Student: The target is V-type ATP synthase subunit F from Candidatus Thermoplasmatota: MKVVVIGDEDTAALFRFAGAGEVIVADEDVGEKFDKVVEDGEVAIVLITERVADKIARKIEKVKLQRELPVIVEIPDKKGKAEGREDSVEKLVKRAVGVEV

The starting design is a 66-residue minibinder: MSKKKKRRLAFQKAADKFLEKSKELMRIYNELGEDGLEAIAEHYAELFAEAQEDFDEADEEYEKLQ

This is the structural model for those sequences.
């Protein structure tokens, strides 16, 4: 079994970088790509970003009712917060720069 | 509990961990931006390691339920 991430191009790139699993970029075609992932039979967990998940909310709900797997989890995306981005970035950049780990 | 529900529950702990780490990833991105993320990229590659361990454990349990 495997983990698949489905998301918009920008968010998917971030998750691919972080090594979260197999990553699929989707936008207008998310319905088709989601169906293929569900029908794969080898996918145990789908992580799908909120913006693209909203486009297929009914399809996701139907799969949750009809199937044992995959477990579908909606995850945050870059744009879920981007338009309201605020001053706290400055404070945390100072902390992150000061920490060597 | 049905067999179908038991199979789904095998992966639920791992799925919850992936969600937790995804939220952490986005929190770090929102705070540091893309350039800041690249600066700490090495630590980032391990962010999902714990979730992957939980997944591997769940995968073994799932096979026993088949």
């Amino acid at each position: 079994m495997k983990v698949v991430v489905i998301g918009d191009e920008d968010t998917a790139a971030l998750f691919r970088f972080a090594g979260a699993g197999e990553v699929i970029v989707a936008d207008e075609d998310v319905g088709e790509k989601f169906d293929k992932v569900v029908e794969d039979g080898e996918v145990a967990i789908v992580l799908i970003t909120e913006r693209v998940a909203d486009k297929i909310a009914r399809k996701i709900e139907k799969v949750k009712l009809q199937r044992e797997l995959p477990v579908i989890v909606e995850i945050p995306d870059k744009k879920g917060k981007a338009e309201g981005r605020e001053d706290s970035v400055e404070k945390l950049v100072k902390r992150a720069v000061g920490v060597e780990v | 509990m049905s067999k179908k529900k038991k199979r789904r529950l095998a992966f639920q702990k791992a799925a919850d961990k992936f969600l937790e780490k995804s939220k952490e990833l986005m929190r770090i991105y929102n705070e540091l931006g893309e350039d800041g993320l690249e600066a700490i990229a090495e630590h980032y590659a391990e962010l999902f390691a714990e979730a992957q361990e939980d997944f591997d454990e769940a995968d073994e349990e799932y096979e026993k339920l088949q």

Where do they meet?

Tutor: The binder's two helices cover a largely hydrophobic surface. Binder F11, F18, L19 and F55 lie against target strand residues, including V3, I45, L47, V73 and I75. Binder L25, M26, Y29 and F48 meet a target helix bearing L14, F15 and A18, while binder R7 forms a salt bridge with target E68. Nothing here is measured; every structure and every effect on binding is a model's prediction.

Student: The first round combines L19W, F48M and Y62W. Does the binder become less sticky toward the target?

Tutor: Yes, far less sticky, by prediction. Originally, binder L19 touches target V73 and I75, binder F48 meets target F15, A18 and A20, and binder Y62 meets target M1 and L69. The variant cannot be placed reliably, so contacts cannot tell us which replacement is responsible. The starting design remains the incumbent, the best so far and the basis for the next round.

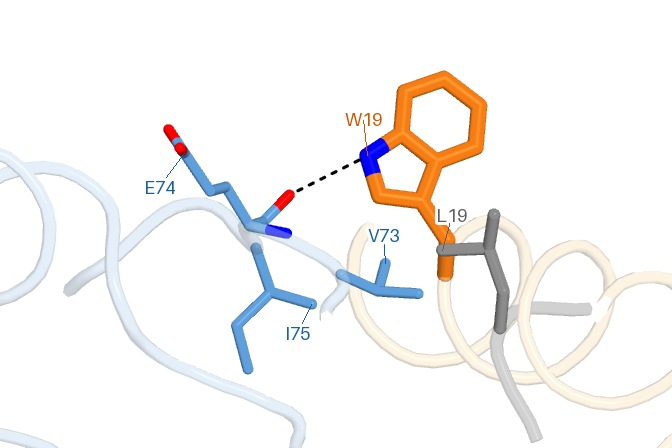
Binder L19W near target V73, E74 and I75, with the old side chain gray, the new one orange and target residues blue. These views use one predicted model apiece and draw its polar contacts as dashes; some don't hold up in repeat predictions, and the text doesn't count them.

Student: Is binding preserved, improved or reduced following Y44R?

Tutor: Improved, the model predicts. The tyrosine only grazes target A18, whereas arginine rests against it and hydrogen-bonds to the backbone of target F17. Binder I40 also gains contact with that phenylalanine. A long, flexible side chain with a polar tip may suit the end of this target helix better than a rigid ring. Y44R is carried forward.

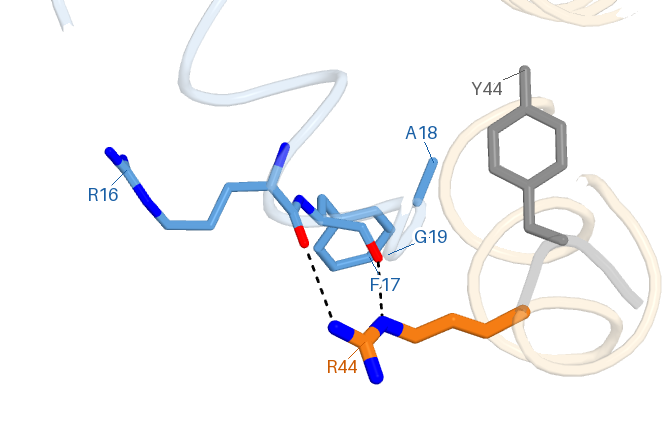
Binder Y44R beside target R16, F17, A18 and G19.

Student: How does F11L look for binding?

Tutor: Poor; predicted binding deteriorates. Binder F11 spans target M1, A44, I45 and L69, but leucine reaches only A44 and L69. Binder Y62 also loses its contacts with target M1 and L69. The smaller side chain probably leaves this hydrophobic patch underfilled, and the incumbent keeps F11.

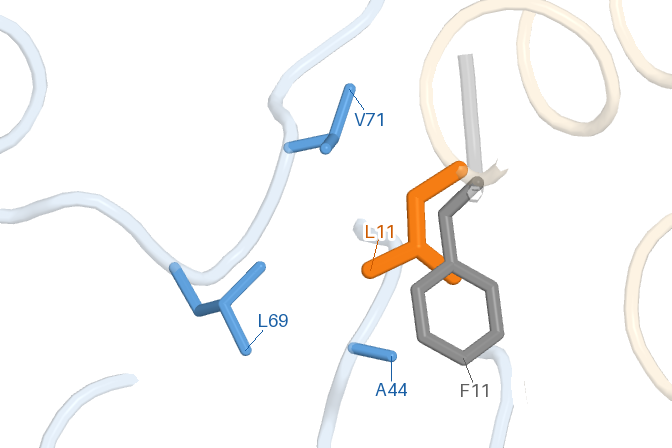
Binder F11L with target A44, L69 and V71.

Student: After F55I, how well does this binder bind?

Tutor: Probably about as well as before, according to the model. The ring touches target M1, K2, V3, A44 and I45, while isoleucine retains only M1 and I45. Elsewhere, binder Y62 loses contacts, but binder R8 gains some, including a hydrogen bond to the backbone of target E68, which may compensate. F55 stays.

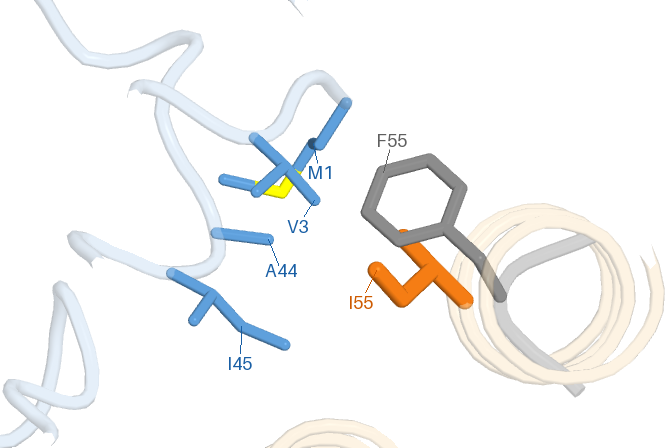
Binder F55I with target M1, V3, A44 and I45.

Student: With F18Y, does the binder become less sticky?

Tutor: No, it is predicted to be about equally sticky. Either ring sits against V3, I45 and L47 on the target's strands. The added hydroxyl seems to be tolerated without finding a hydrogen-bond partner on the target, and the incumbent is unchanged.

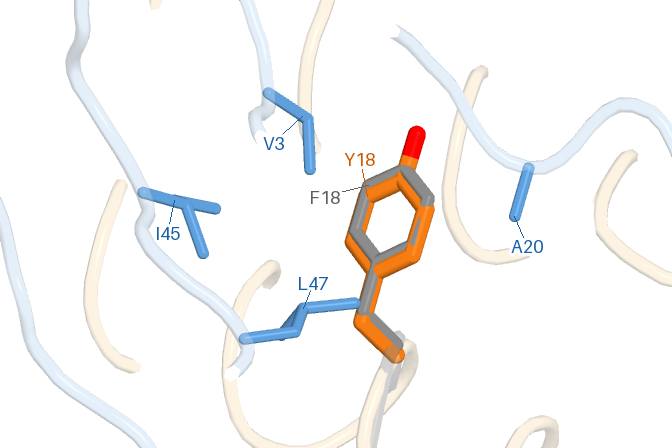
Binder F18Y among target V3, A20, I45 and L47.

Student: Is binding preserved, improved or reduced following Q12E, L19W and Y62W together?

Tutor: Reduced, in the prediction. Binder E12 sits closer to target V71 than the glutamine does. Binder W19 keeps the leucine's contacts with target V73 and I75 and adds a hydrogen bond to the backbone of target E74. Binder W62, like the tyrosine, meets target M1 and L69. These contacts do not explain the decline, and none of the replacements is kept.

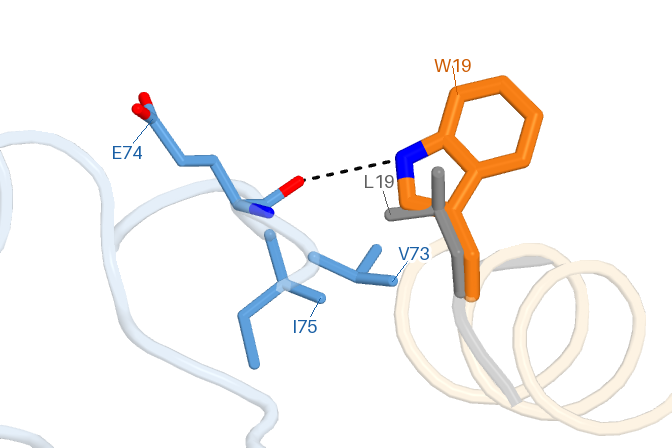
Binder L19W alongside target V73, E74 and I75.

Student: How does E24D look?

Tutor: Unremarkable, with predicted binding about unchanged. Binder E24 has no lasting contact with the target, while the shorter aspartate, with the same charge, touches target A96. That contact apparently adds little, so the incumbent stands.

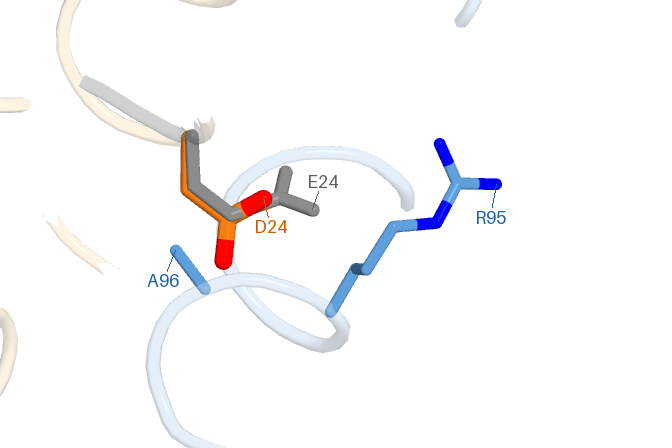
Binder E24D near target R95 and A96.

Student: After E31D, I40R and F55Y, how well does it bind?

Tutor: Far less well than the incumbent, the model suggests. Binder position 31 makes no stable contact either way. Binder I40 lies against target F17 and A18, which arginine gives up, and binder A41 loses target F17 too. Binder Y55 hydrogen-bonds to the backbone of target M1 and K2 but loses target A44. Uncovering the hydrophobic target F17 is a plausible cost, though no replacement is isolated. All are dropped.

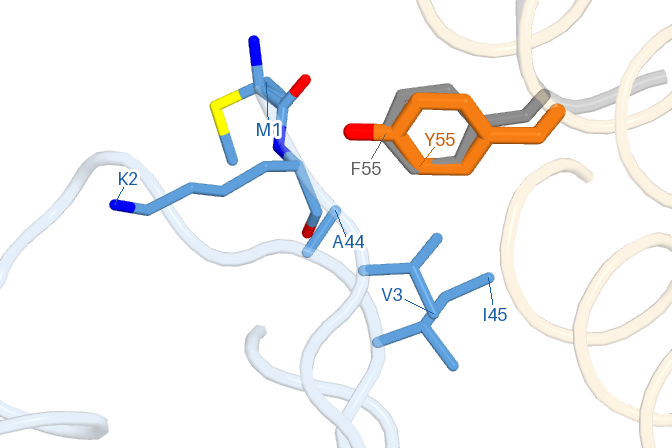
Binder F55Y with target M1, K2, V3, A44 and I45.

Student: With F18L, F48M and D54E, does the binder become less sticky?

Tutor: No, it is predicted to become stickier. Binder L18 keeps the ring's contacts with target V3, I45 and L47. Binder F48 touches target F15 and A20, whereas methionine only brushes target A18. Binder position 54 has no steady partner before or after. Elsewhere, binder Y29 gains a hydrogen bond to target D10 and binder L37 reaches target A13, although binder L25 and M26 lose some contacts. Removing bulk may let the helices settle differently. All three replacements enter the incumbent.

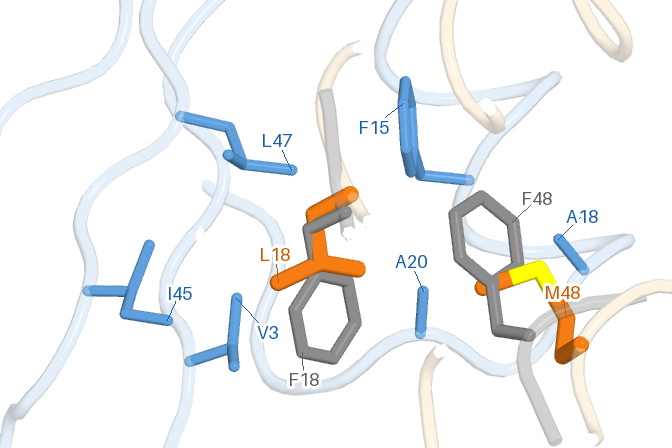
Binder F18L and F48M with target V3, F15, A18, A20, I45 and L47.

Student: Is binding preserved, improved or reduced following E34P?

Tutor: Greatly reduced, by prediction. Neither residue has a persistent target contact, so direct contacts do not account for it. Position 34 lies in the binder's second helix, and proline, with its constrained backbone and missing amide hydrogen, may disturb the local geometry. E34 is retained.

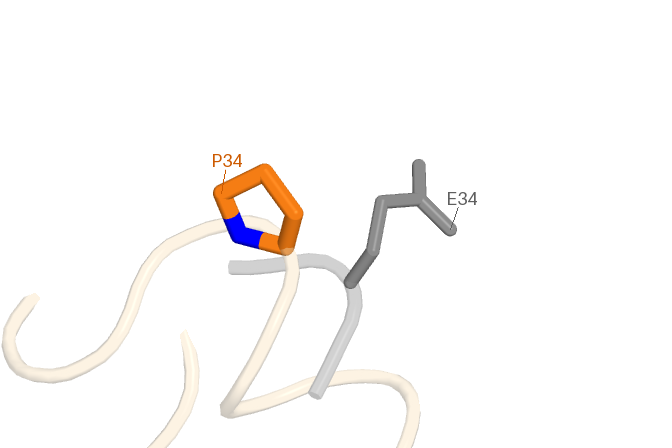
Binder E34P, with no target residue close enough to be drawn.

Student: How does R44H look for binding?

Tutor: Very poor; computed binding deteriorates sharply. In the incumbent, binder R44 touches target A18 and G19, but histidine reaches only A18. The hydrogen bond from binder Y29 to target D10 disappears, as does the contact between binder L37 and target A13. A shorter, mostly neutral ring seems unable to support the same seating along the target helix. R44 stays.

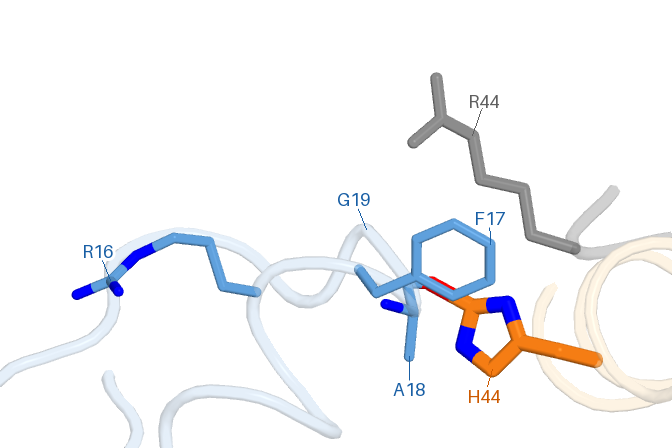
Binder R44H beside target R16, F17, A18 and G19.

Student: After R7F, F11Y and Q12E, how well does this binder bind?

Tutor: It is expected to bind about as well as before. Binder F7 trades the salt bridge with target E68 for packing against target E68 and L69. Binder Y11 keeps all the phenylalanine's partners, and binder E12 draws closer to target V71, while binder K4, A15 and D59 lose contacts. Gains and losses may cancel, and the incumbent holds.

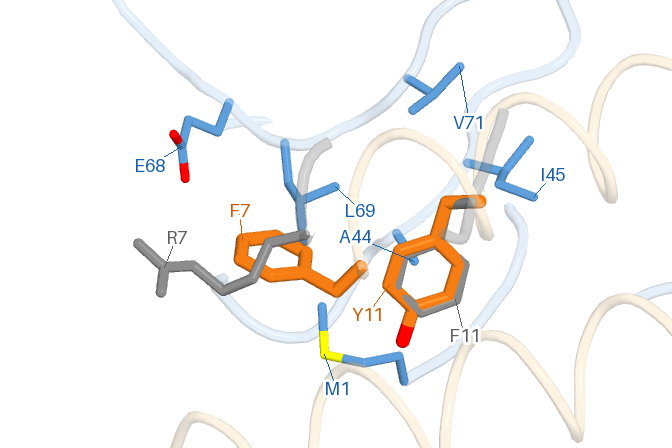
Binder F11Y and R7F with target M1, A44, I45, E68 and L69.

Student: With M48F, does the binder become less sticky?

Tutor: Yes, less sticky in the model. The restored phenylalanine presses against target A18, which methionine hardly reaches, but binder L37 loses target A13 and binder I40 loses target F17. This reversal isolates position 48 and supports keeping methionine, perhaps because its flexibility lets neighboring residues approach the target.

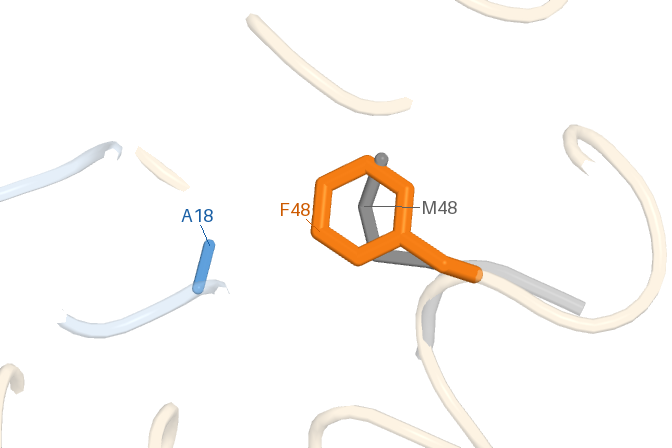
Binder M48F next to target A18.

Student: Is binding preserved, improved or reduced following R44Y?

Tutor: Reduced, and the predicted loss is large. Tyrosine keeps target A18 but not G19. As with histidine, binder Y29 loses its hydrogen bond to target D10, and binder L37 parts from target A13. That strengthens the inference that rings fit poorly here, and the incumbent keeps its arginine.

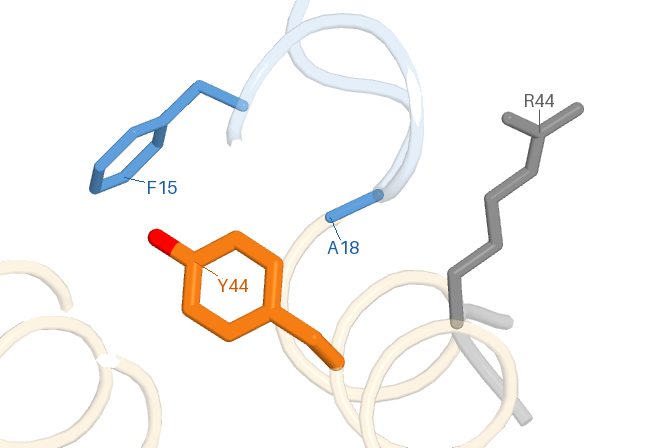
Binder R44Y near target F15 and A18.

Student: How does M26R look?

Tutor: Poor; modelled binding weakens. Both side chains touch target L14, D77 and K78, and arginine adds a hydrogen bond to target T11. However, binder Y29 loses contact with target K78. Placing a positive charge beside that lysine and a hydrophobic leucine may cost more than the new bond returns. M26 remains.

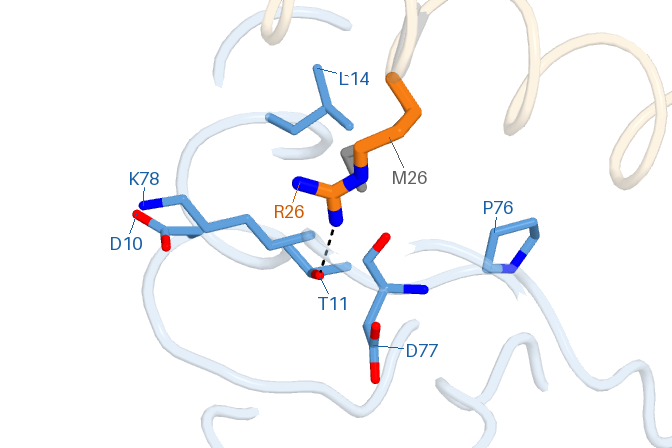
Binder M26R among target T11, L14, D77 and K78.

Student: After Y62W alone, how well does it bind?

Tutor: Probably better than before, the model says. Tryptophan touches target M1 and L69, just as tyrosine does, while binder K4 loses contact with target E68. There is no new partner to explain the gain, but the broader ring may cover those hydrophobic side chains more fully. Y62W joins the incumbent, despite appearing earlier in two losing combinations.

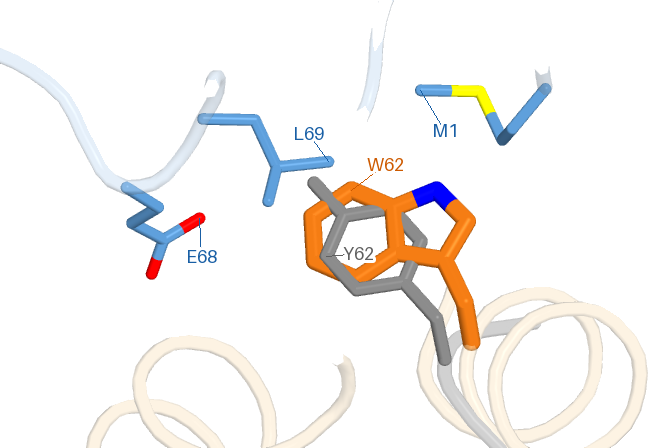
Binder Y62W with target M1, E68 and L69.

Student: With L18Y, R44Y and W62Y, does the binder become less sticky?

Tutor: Yes, it is predicted to be much less sticky. Binder position 18 still meets target V3, I45 and L47, and position 44 still meets target A18, but binder Y62 keeps only target M1, losing L69. The pose shifts, and binder Y29 separates from target D10. The decline agrees with the single replacements at 44 and 62, while the share of L18Y is unknown. The incumbent stands.

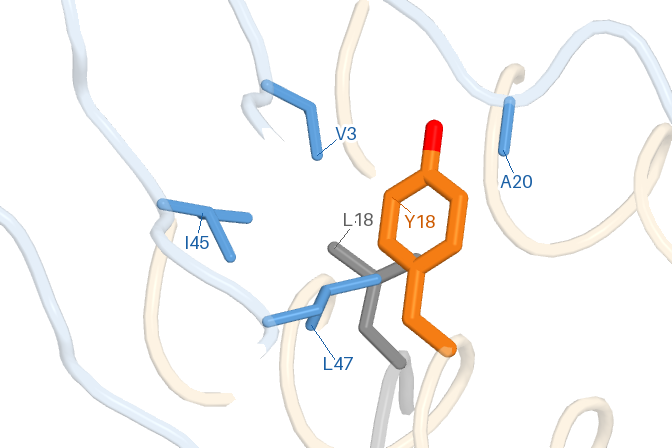
Binder L18Y among target V3, A20, I45 and L47.

Student: Is binding preserved, improved or reduced following R44K?

Tutor: Preserved, by prediction. Lysine rests against target A18, as arginine does. Both are long, flexible and positively charged, which may be what separates them from histidine and tyrosine. Neither forms a salt bridge with the target here, so the role of charge is uncertain. R44 is kept.

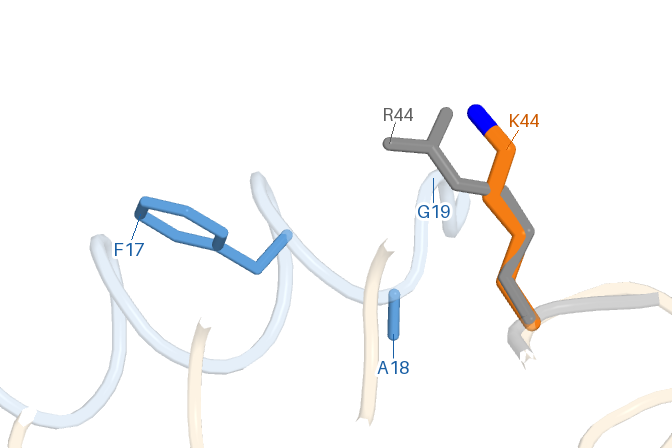
Binder R44K beside target F17, A18 and G19.

Student: Which design is best overall?

Tutor: The incumbent carrying F18L, Y44R, F48M, D54E and Y62W. It is predicted to bind far better than the start, with a confidently modelled interface. Its sequence is: MSKKKKRRLAFQKAADKLLEKSKELMRIYNELGEDGLEAIAEHRAELMAEAQEEFDEADEEWEKLQ

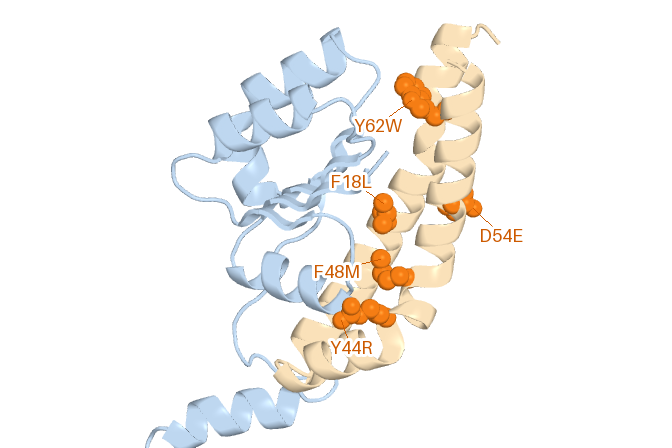
The final complex, with the target pale blue, the binder pale orange and the side chains that differ from the start as orange spheres.

Student: So what does this target want from a binder?

Tutor: The predictions favor hydrophobic cover over the target's strands and the adjoining M1 and L69. On the binder, that means an aromatic ring at 11, tryptophan at 62 and nonpolar side chains at 18, 19 and 55. There is some latitude: tyrosine can stand in for phenylalanine at 18, and isoleucine at 55. F18L and D54E arrive only in a group, so neither earns separate credit.

Along the target helix, the predictions favor flexibility, with arginine or lysine at binder position 44 and methionine over phenylalanine at 48. In the best design, binder L25, M26, L37, I40 and A41 cover target L14, F17 and A18. Polar contacts flank the hydrophobic surface, with binder Y29 hydrogen-bonded to target D10 and binder R7 paired with target E68.

The binder changes they disfavor are histidine or tyrosine at 44, leucine at 11, arginine at 26 and proline at 34. L19W and I40R are suspect too, though they appear only in combinations. An extra hydrogen bond is not enough reason to keep a replacement, since several variants gain one and are still predicted to bind less well.